# Side-chain replacements in a minibinder for the Rho-binding antiterminator

The target is the Rho-binding antiterminator from Pirellulaceae.

Target sequence: MDEPYTPISCTFYDQLEILAMRKSPTTIRYRDAEEHEQQTTAVVVDVYSKDKQEWVKLDDGTIIRLDRLISADGHPLSGECQS

Starting binder sequence: SARRARREYIARLRRLRQFAGDSSELRRLIDDAISARITSVDETEARLVSIIRVFRMLVARAGSDEEEERLNRPLRNIREIARIHRIFRALLAQ

The two are predicted to dock like this:
Amino acid sequence: MDEPYTPISCTFYDQLEILAMRKSPTTIRYRDAEEHEQQTTAVVVDVYSKDKQEWVKLDDGTIIRLDRLISADGHPLSGECQS
Amino acid sequence: SARRARREYIARLRRLRQFAGDSSELRRLIDDAISARITSVDETEARLVSIIRVFRMLVARAGSDEEEERLNRPLRNIREIARIHRIFRALLAQ
Repeated sequence: MDEPYTPISCTFYDQLEILAMRKSPTTIRYRDAEEHEQQTTAVVVDVYSKDKQEWVKLDDGTIIRLDRLISADGHPLSGECQS
Repeated sequence: SARRARREYIARLRRLRQFAGDSSELRRLIDDAISARITSVDETEARLVSIIRVFRMLVARAGSDEEEERLNRPLRNIREIARIHRIFRALLAQ
């Protein structure tokens, strides 16, 4: 069953943008397409919207839909955004 | 020099403003950033995140893939603006 895209925390999104502004190596944990947890340390180079979904691009070439992220630099994804 | 870095920061904000189109909210946020006195790196990052959020709302409402891609491009420029502001602050502290 496909899961719909669930918006991530506004705080988590803001942190990703700050990391991209600072170009700091960041430990990213995420679920891949096969639902396996992966971890990489990379610089966030872009956070963008495409097909009404949000994506992060890392400097190692990895591209991750934001709802598959588990944590960035130890900050877990904590459910829906408070508007 | 600090003055040169500040000029570049302001010039890039003005260029970014050209991407705001008819969004009065985005123009206001960018104008506020241009007119602010020298602020901390943290305060400037917060201002730039607010601008990013409004650009994201515009991207979410884009009517075509081409408009969506065009709006994503300025977001990269915002990150460079943040870098230049850090350089300005570092030179000012000398």

All structures and outcomes here are a structural model's predictions, plausible but untested by experiment.

## Round 1: N72H and R79K

Binder Asn72 hydrogen-bonds to the backbone of target Ser49. Binder Arg79 forms salt bridges with target Glu17 and Asp46, rests against Ala20 and Met21, and hydrogen-bonds to the Val47 backbone. With N72H and R79K, does binding match, exceed or fall short of that of the parent, the best design so far?

Result: Predicted binding falls short, and the starting design remains the parent. No reliable complex emerges. Lysine keeps the charge but probably cannot reach as many partners as arginine's broad guanidinium group, though His72 may also contribute.

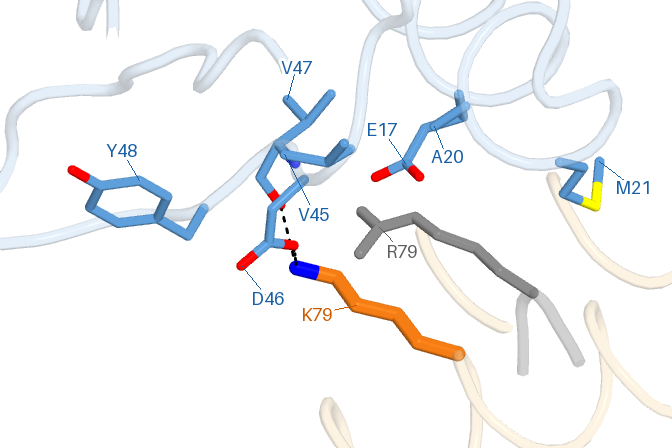
R79K beside target Glu17, Asp46 and Val47, with the old side chain gray, the new one orange and target residues blue. Here and below, any dashes link polar atoms that lie close in one sampled model; the discussion ignores those that don't recur across predictions.

## Round 2: I52Y and A60E

Binder Ile52 lies against target Glu17, while binder Ala60 has no consistent partner. Would I52Y and A60E help or hurt the interaction?

Result: They are predicted to hurt. The binder's placement becomes uncertain. A tyrosine ring may be too bulky here, but its effect cannot be separated from the glutamate's.

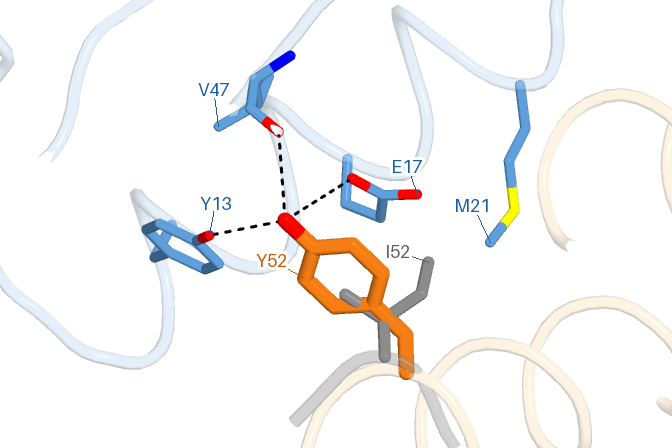
I52Y with target Tyr13, Glu17 and Met21.

## Round 3: I52V and E68N

Binder Ile52 touches target Glu17, and binder Glu68 meets target Ser49, Lys50 and the Asp51 backbone. Do I52V and E68N hurt or help binding?

Result: Neither, by prediction, so the parent stays. Val52 still reaches Glu17, Asn68 only grazes Ser49, and binder Glu45 loses touch with target Met21. The contacts of Glu68 appear dispensable.

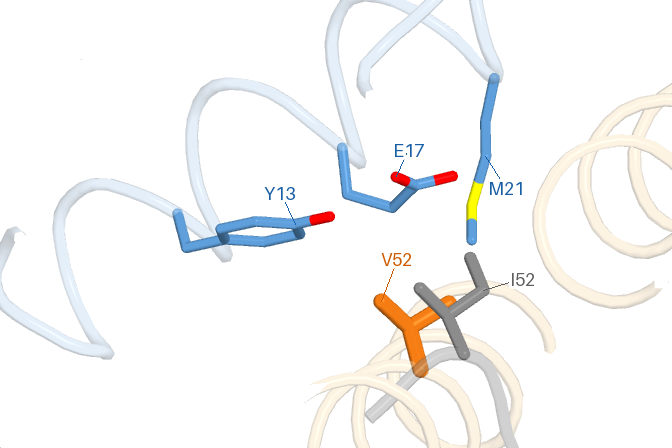
I52V near target Tyr13, Glu17 and Met21.

## Round 4: E68I and R79D

Binder Glu68 lies along target Ser49 and Lys50, while binder Arg79 pairs with target Glu17 and Asp46. True or false: a variant with E68I and R79D would outperform the parent?

Result: False, it is expected to underperform. The model finds no convincing arrangement. Aspartate brings negative charge to an acidic patch, so repulsion is a likely cause, although Ile68 is not tested alone.

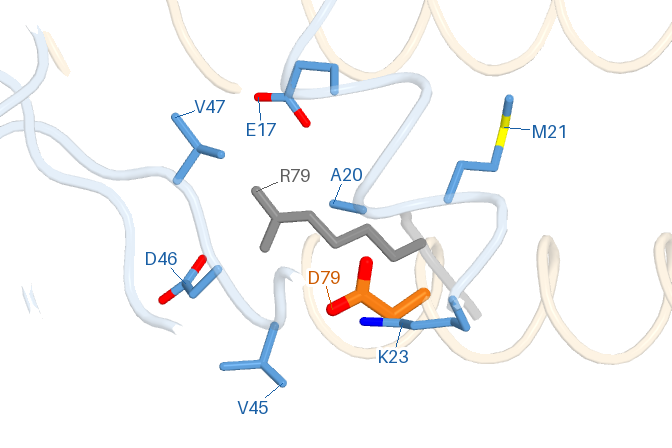
R79D beside target Glu17, Lys23 and Asp46.

## Round 5: N72M and A82Q

Binder Asn72 bonds to the backbone of target Ser49, and binder Ala82 sits against target Met21. Would one anticipate weaker binding with N72M and A82Q?

Result: Yes, weaker binding is predicted, with no dependable picture of the contacts. Methionine lacks asparagine's hydrogen-bonding amide, and glutamine may crowd Met21. Either could be responsible.

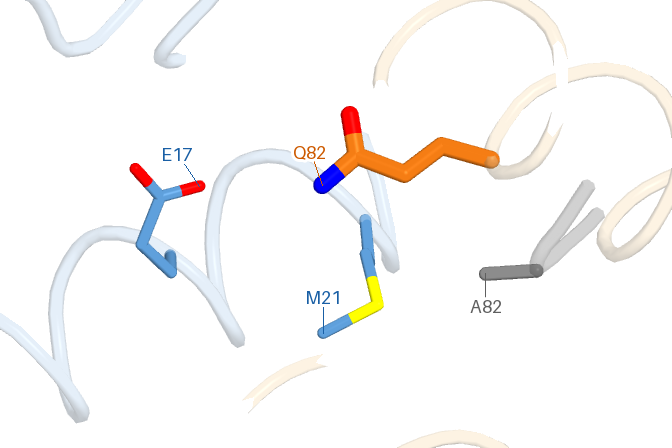
A82Q with target Glu17 and Met21.

## Round 6: R56L and R86D

Binder Arg56 leans on target Tyr13 and hydrogen-bonds to it. Binder Arg86 bonds to the backbone of target Met21 and touches Arg22. Do R56L and R86D improve recognition of the target?

Result: No, modelled recognition worsens. The bound geometry is unresolved. Neither new side chain can donate arginine's hydrogen bonds, which plausibly loosens both sites.

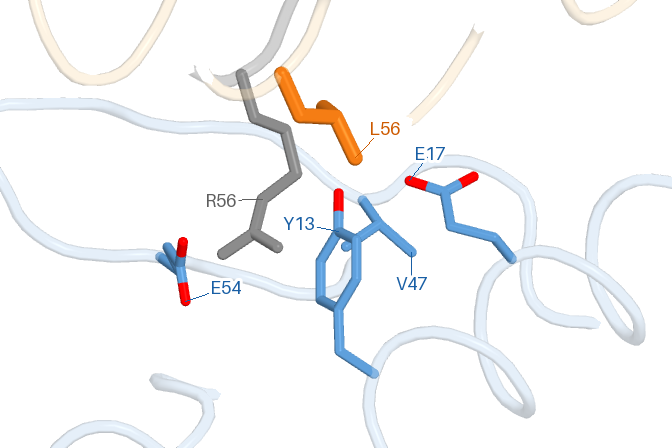
R56L, laid onto the parent's pose, with target Tyr13, Glu17 and Glu54.

## Round 7: S24A and A33L

Ser24 and Ala33, in the binder's second helix, make no lasting contact with the target. With S24A and A33L, is the parent's binding retained, exceeded or diminished?

Result: Predicted binding is retained, and the parent is unchanged. The new residues do not engage the target either, which probably explains the tie.

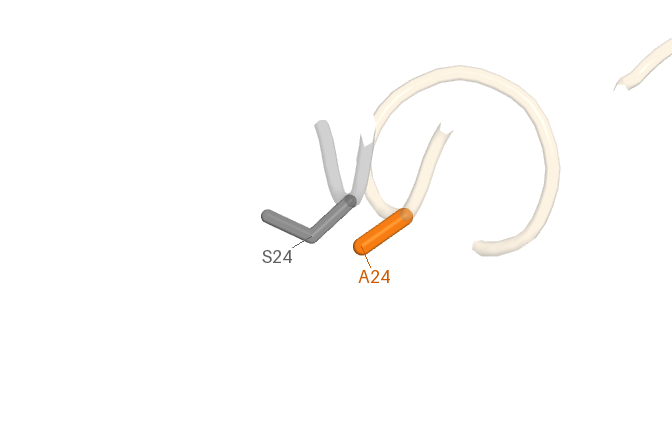
S24A, with no target residue near enough to draw.

## Round 8: A62L and R79Q

Ala62, in a binder loop, brushes target Lys52, while binder Arg79 bridges target Glu17 and Asp46. Would A62L and R79Q help or hurt?

Result: They hurt in the prediction, which leaves the docking uncertain. Glutamine can hydrogen-bond but cannot form salt bridges. Lysine, aspartate and glutamine all accompany losses here, suggesting that arginine's charge and shape both matter, though each comes with a second replacement.

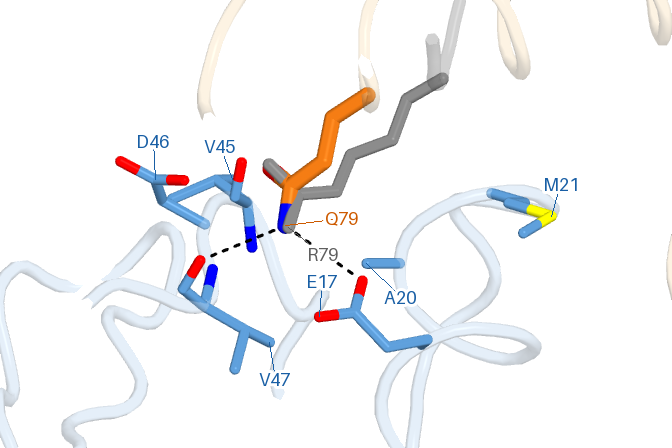
R79Q among target Glu17, Met21 and Asp46.

## Round 9: R53L and R56M

Binder Arg53 forms a salt bridge with target Asp14, and one turn along the third helix, Arg56 engages target Tyr13. Do R53L and R56M hurt or help binding?

Result: They are predicted to hurt. No trustworthy complex is found. Nonpolar side chains may be poor substitutes opposite a carboxylate and a hydroxyl.

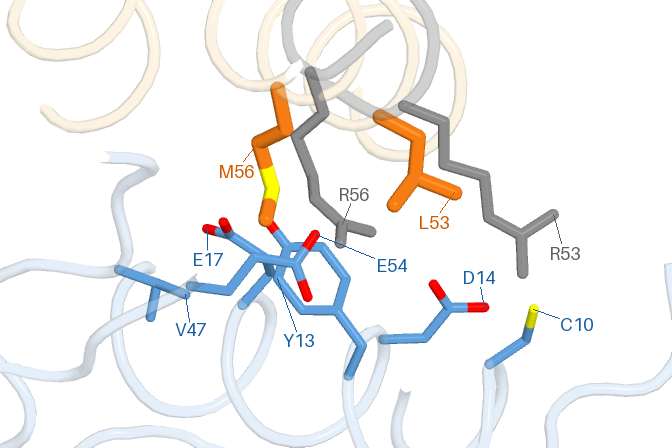
R53L and R56M, laid onto the parent's pose, with target Tyr13, Asp14 and Glu54.

## Round 10: R56M and R76L

Binder Arg56 contacts target Tyr13, and binder Arg76 lies against target Asp46 in a salt bridge. True or false: R56M with R76L would beat the parent?

Result: False, computed binding is poorer, and the binder has no well-defined position. Removing positive charge opposite a largely acidic surface is a likely cause.

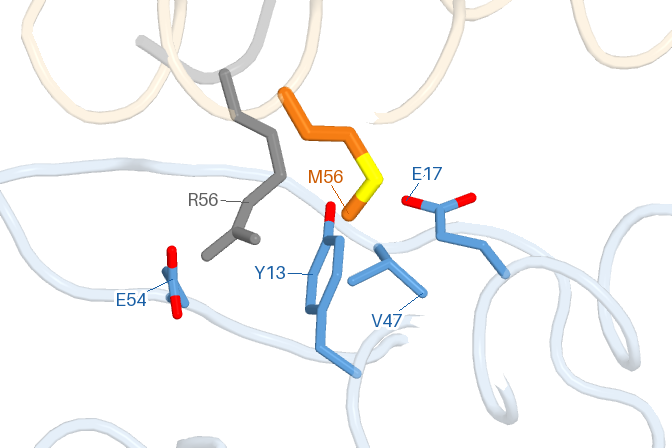
R56M, laid onto the parent's pose, near target Tyr13, Val47 and Glu54.

## Round 11: R56M and E68T

Binder Arg56 hydrogen-bonds to target Tyr13, and binder Glu68 to the backbone of target Asp51. Should we anticipate weaker binding from R56M and E68T?

Result: Yes, weaker binding is expected. The contacts cannot be read reliably. Since position 68 tolerates asparagine and every variant lacking Arg56 fares worse, suspicion falls mainly on R56M.

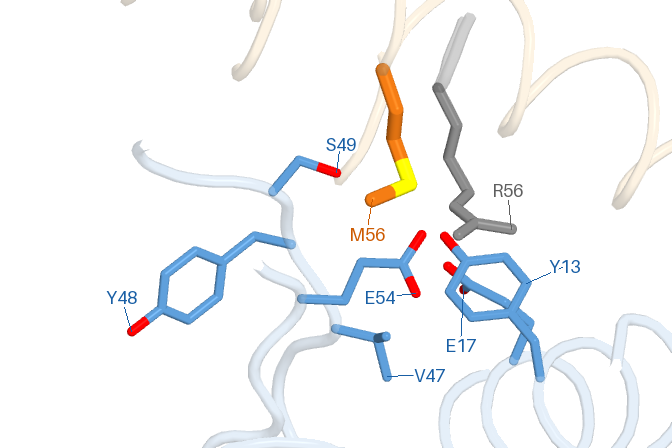
R56M beside target Tyr13, Ser49 and Glu54.

## Round 12: R53K and A62E

Binder Arg53 pairs with target Asp14, and binder Ala62 just reaches target Lys52. Do R53K and A62E confer better recognition?

Result: No, predicted recognition is essentially unaffected, and the parent stays. Lys53 keeps the salt bridge, so a positive charge seems sufficient there. Glu62 finds no regular partner.

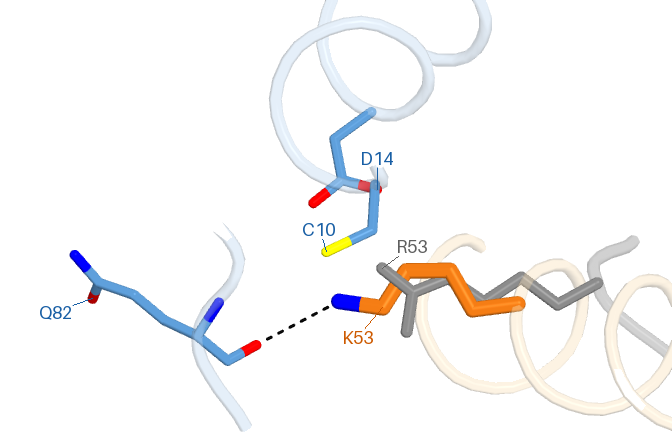
R53K with target Cys10, Asp14 and Gln82.

## Round 13: I52L and V59L

Binder Ile52 rests on target Glu17, while binder Val59 scarcely reaches target Ser49. With I52L and V59L, does binding match, exceed or fall short of the parent's?

Result: Predicted binding far exceeds it, and this variant becomes the parent. Leu52 touches target Met21 as well as Glu17, and Leu59 settles against Ser49. Binder Arg56 and Glu68 gain hydrogen bonds to the target backbone at Ile8 and Lys52, respectively. Leucine suits helices better than the beta-branched residues it replaces and may seat this helix more snugly, but neither replacement can be credited alone.

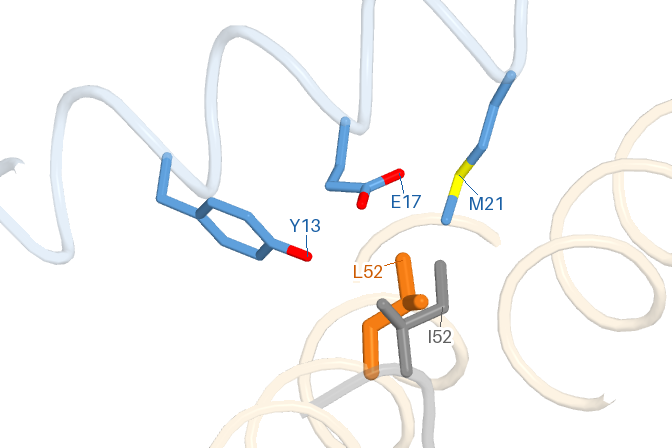
I52L beside target Tyr13, Glu17 and Met21.

## Round 14: V49L and R86Y

Binder Val49 contacts target Asp14, Ile18 and Met21, and binder Arg86 meets target Arg22 and the Met21 backbone. Would V49L and R86Y help or hurt?

Result: They are predicted to help, and both pass into the new parent. Leu49 keeps valine's partners, while Tyr86 lies against Met21 and Arg22. Binder Glu45 now touches target Ile18, and binder Arg83 touches target Lys23 despite their like charges. Binder Leu52 and Arg79 lose packing against target Met21 and Val47, respectively. Together the replacements may cover the nonpolar patch at Ile18 and Met21 more fully.

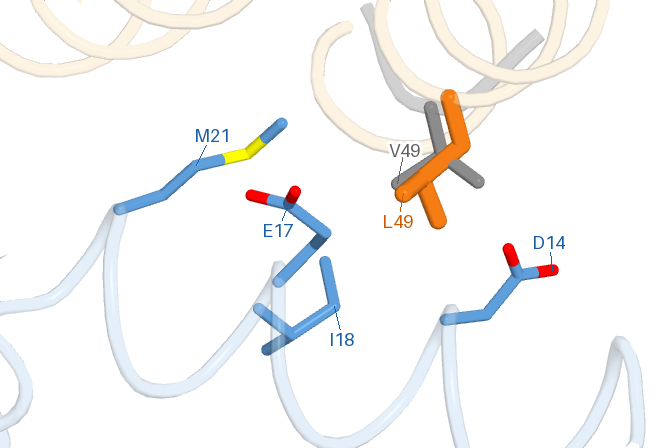
V49L among target Asp14, Ile18 and Met21.

## Round 15: L75K and F88R

Binder Leu75 skims target Tyr13 and Val47, and binder Phe88 has no stable target contact. Do L75K and F88R hurt or help binding?

Result: Neither, as modelled, so they are not carried forward. Lys75 forms a salt bridge with target Glu17 and hydrogen-bonds to Tyr13 and the Val47 backbone, while Arg88 stays unengaged. Binder Glu45 loses its packing against target Ile18, as does binder Glu68 against target Ser49. These losses, and the cost of stripping water from lysine, may cancel the gains.

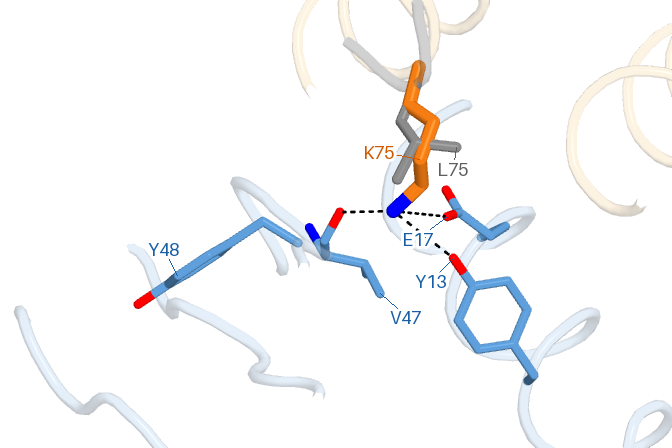
L75K with target Tyr13, Glu17 and Val47.

## Round 16: D65H and Y86W

Binder Asp65 sits near the like-charged target Asp51, and binder Tyr86 covers target Met21 and Arg22. Would one anticipate weaker binding with D65H and Y86W?

Result: Yes, far weaker binding is predicted. His65 hydrogen-bonds to Asp51, but Trp86 keeps no hold on the target. Binder Glu45 leaves target Ile18, and binder Arg83's charge no longer sits close to target Lys23. Tryptophan may be too large to settle where tyrosine does, outweighing the relieved repulsion, although His65 could share responsibility.

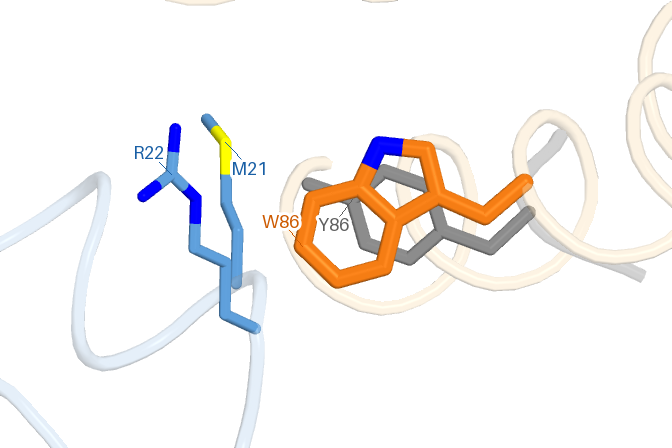
Y86W with target Met21 and Arg22.

## Round 17: L75K and Y86M

Binder Leu75 lightly touches target Tyr13 and Val47, while binder Tyr86 rests on target Met21 and Arg22. Do L75K and Y86M improve recognition?

Result: No, computed recognition is about the same, and the parent stays. Lys75 repeats its polar contacts, and Met86 only brushes tyrosine's partners. Binder Asp65 gains a salt bridge with target Lys50, binder Glu45 shifts from target Ile18 to Met21, and binder Glu68 leaves target Ser49. A ring at position 86 seems optional, at least alongside Lys75.

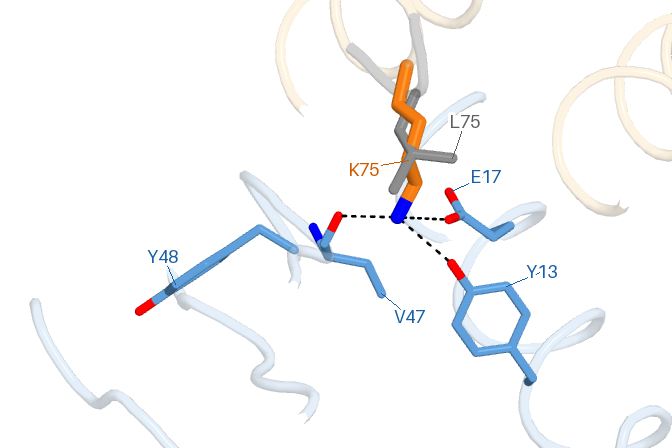
L75K near target Tyr13, Glu17, Val47 and Tyr48.

## Round 18: L48I and L52Y

Binder Leu48 grazes target Met21, and binder Leu52 lies against target Glu17. With L48I and L52Y, does binding match, exceed or fall short of the parent's?

Result: Predicted binding falls far short. Ile48 still grazes Met21, Tyr52 touches target Tyr13 and Glu17, and binder Tyr86 gains a hydrogen bond to target Arg22. These contacts do not explain the loss. Crowding by tyrosine would fit round 2 as well, but Ile48 may also matter.

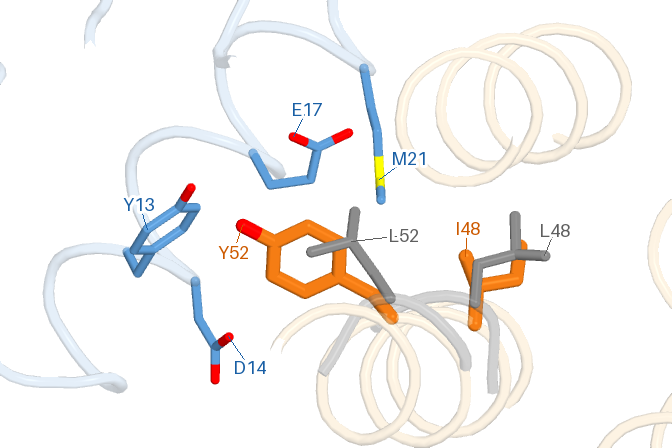
L48I and L52Y with target Tyr13, Glu17 and Met21.

## The best design

The best design comes from round 14 and carries V49L, I52L, V59L and R86Y. It is predicted to bind far better than the starting design, with a confidently modelled interface.

Final binder sequence: SARRARREYIARLRRLRQFAGDSSELRRLIDDAISARITSVDETEARLLSILRVFRMLLARAGSDEEEERLNRPLRNIREIARIHYIFRALLAQ

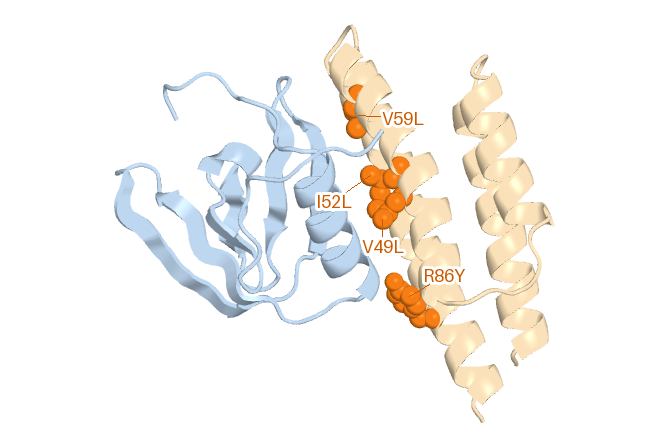
The final complex, with the target pale blue, the binder pale orange and side chains that differ from the start as orange spheres.

## What this target wants from a binder

The predictions favor positive side chains on the binder's third and fourth helices, facing the target's acids. Binder Arg79 bridges target Glu17 and Asp46, and binder Arg56 reaches target Glu54, Tyr13 and the Ile8 backbone. Both appear best kept, as does binder Arg76 opposite Asp46, on thinner evidence. Binder position 53 accepts arginine or lysine opposite target Asp14.

For packing, they favor leucine at binder positions 49 and 52 against the target helix bearing Glu17, Ile18 and Met21, and at 59 against target Ser49. Tyrosine suits binder position 86, over target Met21 and Arg22, with methionine a possible alternative.

Because the replacements come in pairs, individual effects remain inferences. Still, the predictions discourage removing the interface's salt-bridging positive charges, placing tyrosine at binder position 52 or tryptophan at 86, and enlarging binder Asn72 or Ala82. They appear to reward close fit more reliably than added polar contacts.